Minibinder mutations against a DUF503 domain-containing protein

The site on this DUF503 domain-containing protein is mostly a face of β-strands, where aromatic and aliphatic side chains lie beside acidic and other polar groups. A helical binder, here 64 residues long, has to cover the nonpolar surface without leaving those polar groups cut off from both water and a partner.

Target sequence: MCTVGFITIHIPYAQSLKEKRRVVKSVIARTIGKFSVSCIEADYCDLWQKAMIGIGYVSSDQGQADKIENRIRAFYEEFGEFEILDMSFEKFTV

Starting binder sequence: MIRREAEQDVEDWAEDIFRQVAAAVPEERRRSIMEQVLDVMMRLSPLAKSMEPRLKAVIDRVLS

Computed backbone of the complex, before any changes:
Amino acid sequence: MCTVGFITIHIPYAQSLKEKRRVVKSVIARTIGKFSVSCIEADYCDLWQKAMIGIGYVSSDQGQADKIENRIRAFYEEFGEFEILDMSFEKFTV
Amino acid sequence: MIRREAEQDVEDWAEDIFRQVAAAVPEERRRSIMEQVLDVMMRLSPLAKSMEPRLKAVIDRVLS
């Protein structure tokens, strides 16, 4: 099972690209460290208050893929630094 | 520039995912699955869509 996810976030208090990049880099590093998934900033890199986080992982079955997705969703919903605009996860049977 | 860094990050991310697919998928299905994954990336990320030739080249590189 391969899973690709995209999470779009709004960073309301960022007042420069540097501030936005600091928040985003921290989120990416924590995502990788906590879930051992592939993760980067997938779009909106030039916007101060918006980012898209791209996530990808392979798992043994649908159940594991869903468990990891649910943990990621809960993790992102607990941040105080940003608001979630959208979360989309797509799964591919491998 | 910011765009060039972002494009390199997306390319590295796609390559990492495609190599994980190759490790988990029988050889005869690898390209098909990688192309399906790429289609989703391009649908959801305009930046990835703008990089379609580069990301297709990553598939070829991983499969070579």

All structures and binding effects described here are predicted by a model, and none comes from an experiment. Each design carries one new binder mutation and is compared with the baseline, the best design up to that point, beginning with the starting binder.

Design 1. The mutation is A to K at position 6, in helix 1, where the alanine rests against target C45. It is computed to be unfavorable, and A6 stays. The lysine keeps the C45 contact and forms a salt bridge with target E41, but the bridge between binder E5 and target R21 disappears. The new ion pair may not repay that loss and the cost of confining a long, charged side chain.

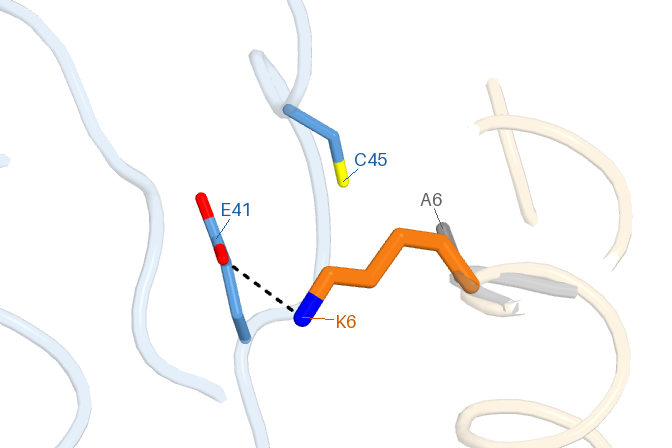
A to K at position 6 beside target E41 and C45, with the old side chain in gray, the new one in orange and target residues in blue. Here and below, any dashes link polar atoms that lie close in one sampled model; only those that persist from model to model count as bonds in the text.

Design 2. Binder I17, in helix 1, lies over target G56. Changing I to M at position 17 is computed to be unfavorable, so the baseline holds. Methionine reaches target Y57 as well as G56, and binder I33 and V40 gain contacts, while binder W13 loses target C39 and binder V21 loses target C2. The stiffer, branched isoleucine probably fits this spot with less disturbance to its neighbors.

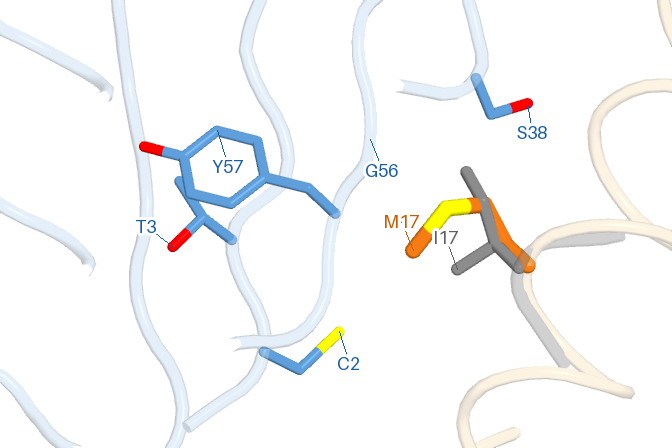
I to M at position 17, with target C2, T3, S38, G56 and Y57.

Design 3. E to D at position 5 shortens a helix 1 side chain that forms a salt bridge with target R21. The result is computed to be neutral, and E5 is retained. Aspartate has no stable target partner, and binder I2 now touches R21. Either the bridge contributes little or the new contact makes up for it.

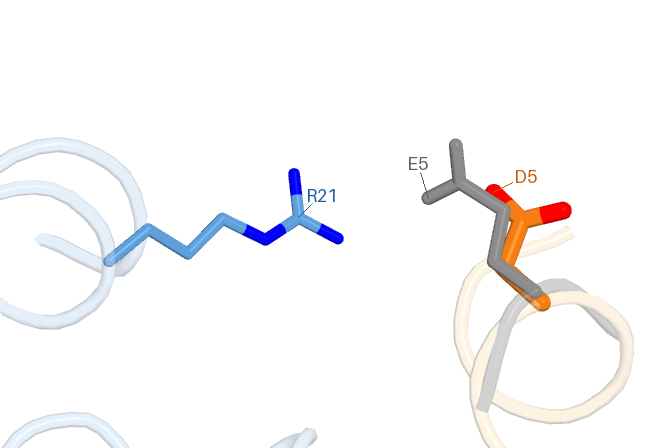
E to D at position 5, with target R21.

Design 4. In helix 2, V to L at position 37 enlarges a residue that sits against target F92. This is computed to be unfavorable and is not kept. Leucine touches target C2 and V4 in addition to F92, and binder R29 gains a hydrogen bond to the backbone of target T93. These added contacts do not explain the decline.

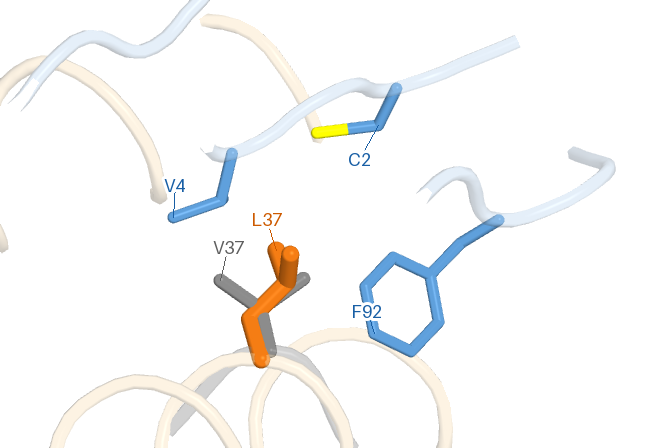
V to L at position 37, with target C2, V4 and F92.

Design 5. Near the start of helix 1, binder I2 leans on target L17 and C45. The mutation, I to S at position 2, is computed to be neutral, leaving the baseline as it is. Serine makes no lasting contact, and the salt bridge from binder E5 to target R21 is also lost. This tip of the helix therefore seems to supply little of the predicted binding.

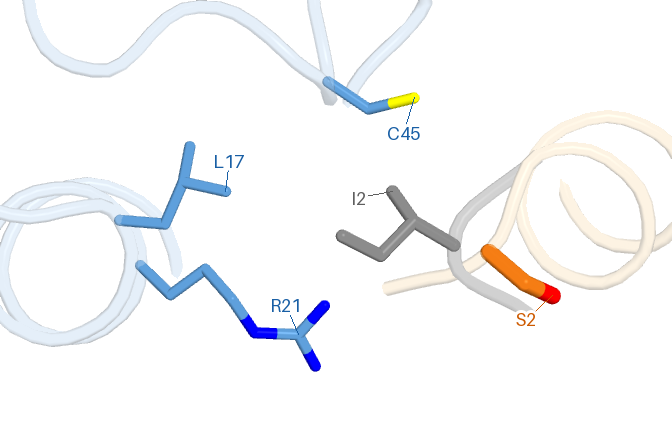
I to S at position 2, with target L17, R21 and C45.

Design 6. V to R at position 40 puts a charge in helix 2, where valine meets target E90 and F92. The change is computed to be unfavorable and is dropped. Arginine touches both residues and adds a salt bridge to E90. A likely reason is that stripping water from its charged group near a nonpolar surface costs more than the bridge returns.

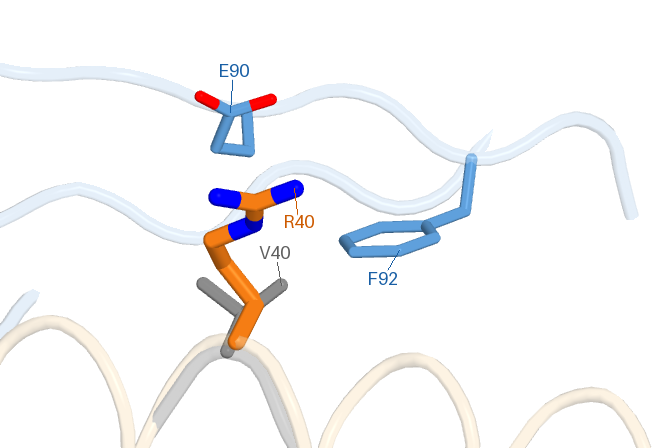
V to R at position 40, with target E90 and F92.

Design 7. Binder L47, in helix 3, uses its backbone to hydrogen bond with target D43. Replacing it, L to Y at position 47, is computed to be strongly unfavorable, and leucine stays. Tyrosine lies against target C45 and the bond to D43 is gone, although binder Q20 gains one to the backbone of target V58. Fitting the ring may pull the binder's main chain away from D43.

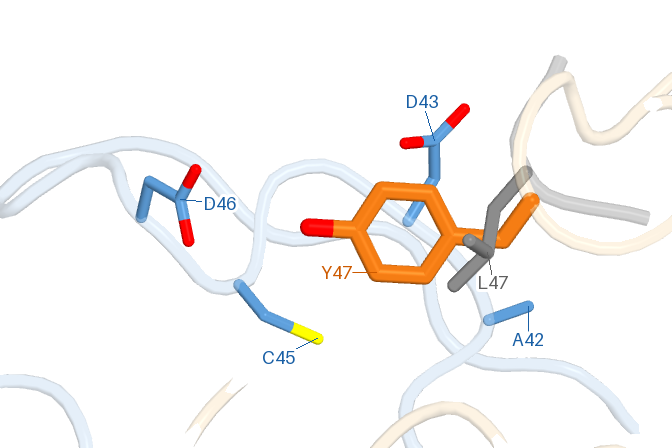
L to Y at position 47, with target A42, D43, C45 and D46.

Design 8. D to E at position 16 lengthens the helix 1 acid that hydrogen bonds to target S38. The effect is computed to be neutral, so D16 remains. Glutamate makes the same bond, while binder I2 and L47 pick up contacts with target R21 and D43, respectively. A carboxylate of either length appears able to serve the serine.

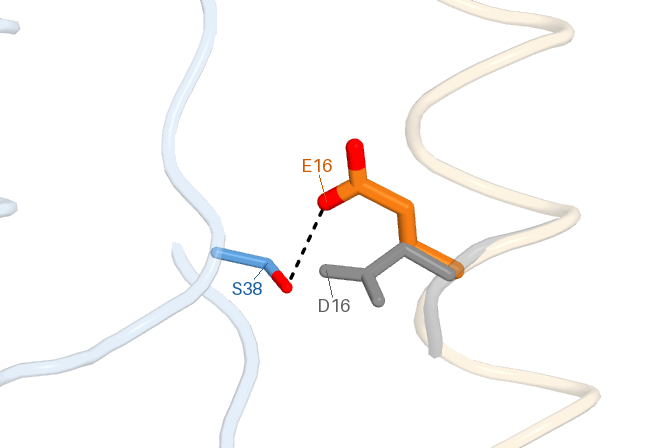
D to E at position 16, with target S38.

Design 9. In the loop after helix 1, binder V25 touches target V94. The mutation is V to A at position 25. It is computed to be strongly favorable, and this design becomes the baseline. Alanine still touches V94, now joined by binder A24 and I33, and binder R29 hydrogen bonds to the backbone of target T93. Binder W13 loses its contact with target C39. The smaller side chain plausibly lets the turn settle around the target's C-terminus.

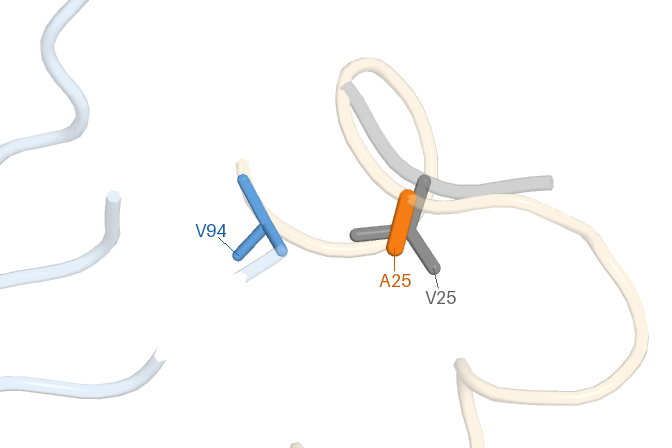
V to A at position 25, with target V94.

Design 10. P to S at position 46 replaces the proline that opens helix 3 and only grazes target D43. The mutation is computed to be strongly unfavorable, and P46 stays. Serine hydrogen bonds to target D43 and Y44, and helix 1 gains bonds to target S38, but binder I2, W13 and A24 lose their respective contacts with target L17, V4 and V94. Proline's restricted backbone may hold a geometry that seats the whole binder.

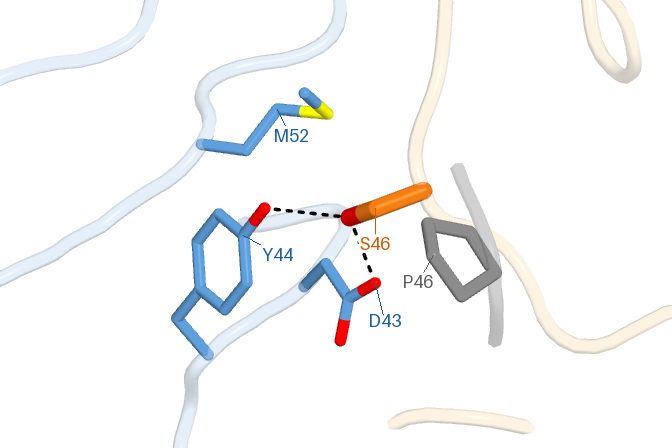
P to S at position 46, with target D43, Y44 and M52.

Design 11. Binder S45, in the loop before helix 3, hydrogen bonds to target D43 and the backbone of target A42. Changing S to R at position 45 is computed to be strongly unfavorable, so the baseline stands. Arginine lies along target F6 and M52 instead. Both serine bonds vanish, as does the backbone bond from binder L47 to D43. A small hydroxyl side chain probably allows a close polar fit that arginine cannot reproduce.

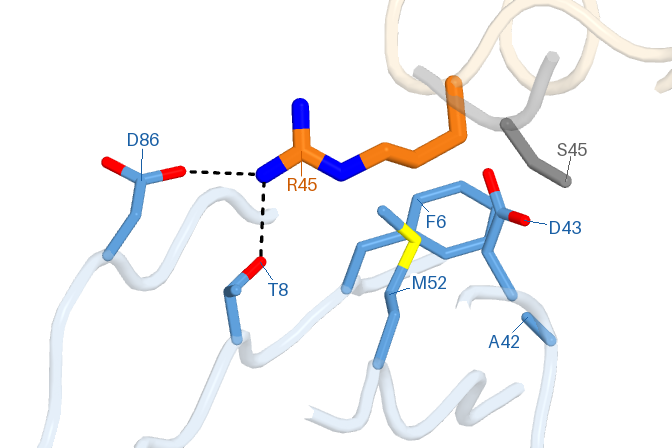
S to R at position 45, with target residues including F6, A42, D43 and M52.

Design 12. A to I at position 24 adds bulk at the end of helix 1, where alanine contacts target V94. It is computed to be neutral and is not carried forward. Isoleucine keeps V94 and also reaches target V58. There seems to be room here, but little reward for filling it.

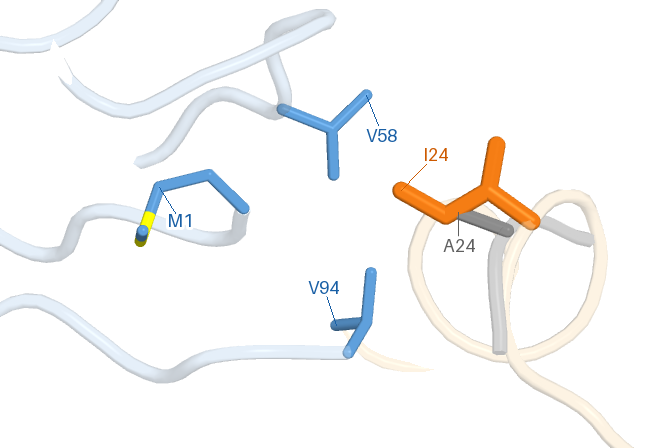
A to I at position 24, with target M1, V58 and V94.

Design 13. The binder's first residue has no stable contact with the target. Its mutation, M to S at position 1, is computed to be favorable and joins A25 in the baseline. Serine also finds no steady partner, and the one contact gained is a hydrogen bond from binder Q20 to the backbone of target V58. Any effect is presumably indirect, since the contacts offer no clear cause.

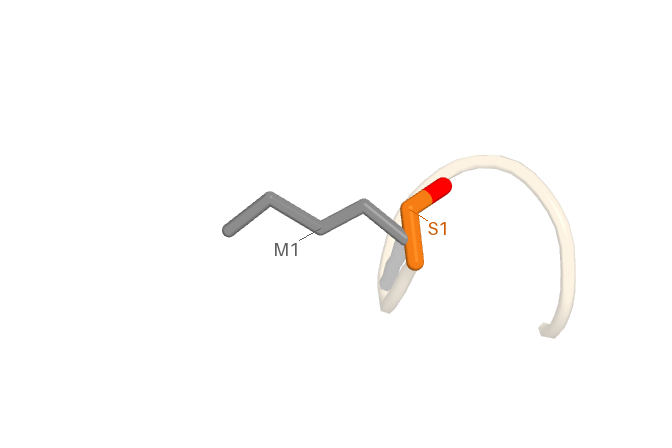
M to S at position 1, with no target residue near enough to be drawn.

Design 14. W to M at position 13 replaces a helix 1 ring that, in this baseline, covers target F6, S38, I40, G54 and I55. The exchange is computed to be unfavorable, and W13 is kept. Methionine holds on to I40, G54 and I55 but loses F6 and S38, while binder E5 gains a salt bridge with target K25. Glycine leaves a low spot on a strand, and the broad indole likely spans the area around G54 better than a slender chain can.

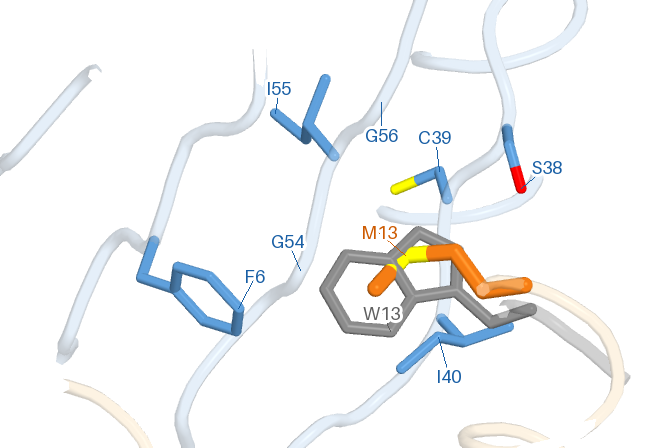
W to M at position 13, with target residues including F6, S38, I40, G54 and I55.

Design 15. V to F at position 40 places an aromatic ring where valine touches target E90 and F92. This is computed to be favorable, and the baseline now carries S1, A25 and F40. Phenylalanine keeps both contacts and extends to target V4, F6, S88 and F89. Binder L44 gains target S88 and binder W13 regains target C39, though binder Q20 loses its bond to target V58. Set beside the arginine of design 6, this suggests that the site accepts bulk when it is nonpolar and can spread across the strands.

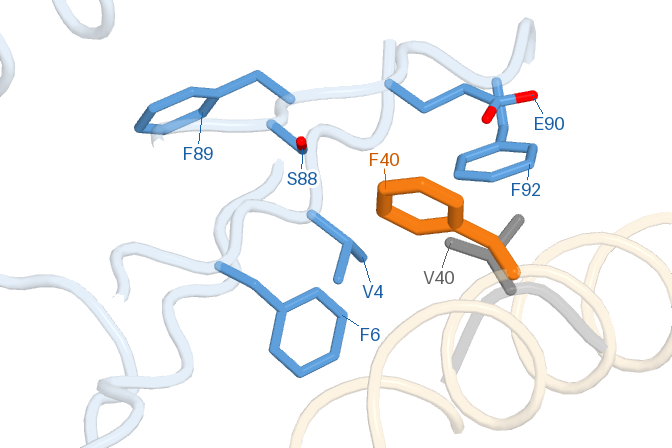
V to F at position 40, with target V4, F6, S88, F89, E90 and F92.

Design 16. Binder Q36, in helix 2, rests on target F92. Q to I at position 36 is computed to be unfavorable, and glutamine remains. Isoleucine touches the same ring and nothing else changes, so the contacts leave the result unexplained. A polar side chain may simply suit this spot better than a branched, nonpolar one.

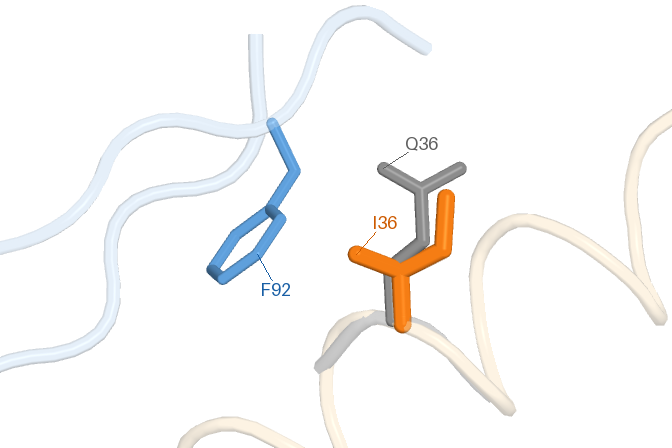
Q to I at position 36, with target F92.

Design 17. A to V at position 24 enlarges the alanine that contacts target V94. The outcome is computed to be neutral, and A24 stays. Valine adds target V58, just as isoleucine does in design 12, which supports the view that extra packing here matters little.

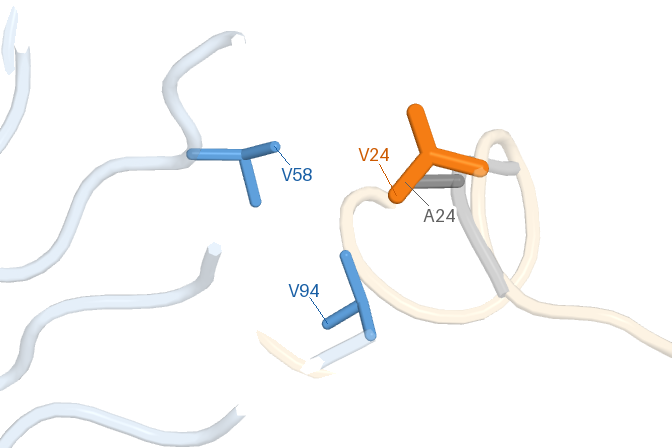
A to V at position 24, with target V58 and V94.

The best design overall is design 15, which combines M to S at position 1, V to A at position 25 and V to F at position 40. Relative to the start it is computed to be strongly favorable, and its interface is predicted with confidence.

Final binder sequence: SIRREAEQDVEDWAEDIFRQVAAAAPEERRRSIMEQVLDFMMRLSPLAKSMEPRLKAVIDRVLS

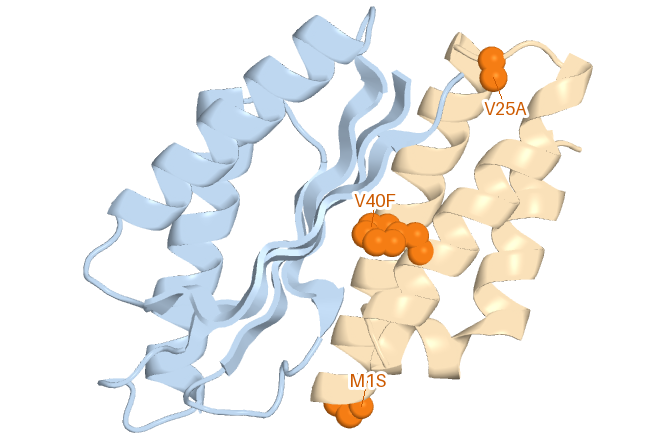
The whole final complex, with the target in pale blue, the binder in pale orange and the side chains that differ from the start as orange spheres.

Against this target, the predictions favor a nonpolar core with broad aromatic side chains at binder positions 13 and 40, both reaching target V4 and F6. Beside them, isoleucine is preferred to methionine at 17, valine to leucine at 37 and glutamine to isoleucine at 36. At the target's C-terminus they favor a small residue at binder position 25, with binder A24 and I33 also against target V94 and binder R29 bonding to the nearby backbone. Around target A42 and D43 they favor keeping binder S45, P46 and L47, which supply a small hydroxyl group, a rigid turn and a backbone hydrogen bond.

Binder positions 2, 5, 16 and 24 tolerate the substitutions tried, and serine is preferred to methionine at position 1 for no evident structural reason. The predictions argue against long, positively charged side chains at 6, 40 and 45, against tyrosine at 47 and against giving up the proline at 46. An added salt bridge or a wider set of contacts does not by itself improve predicted binding, least of all when it comes at the expense of the hydrogen bonds to target D43.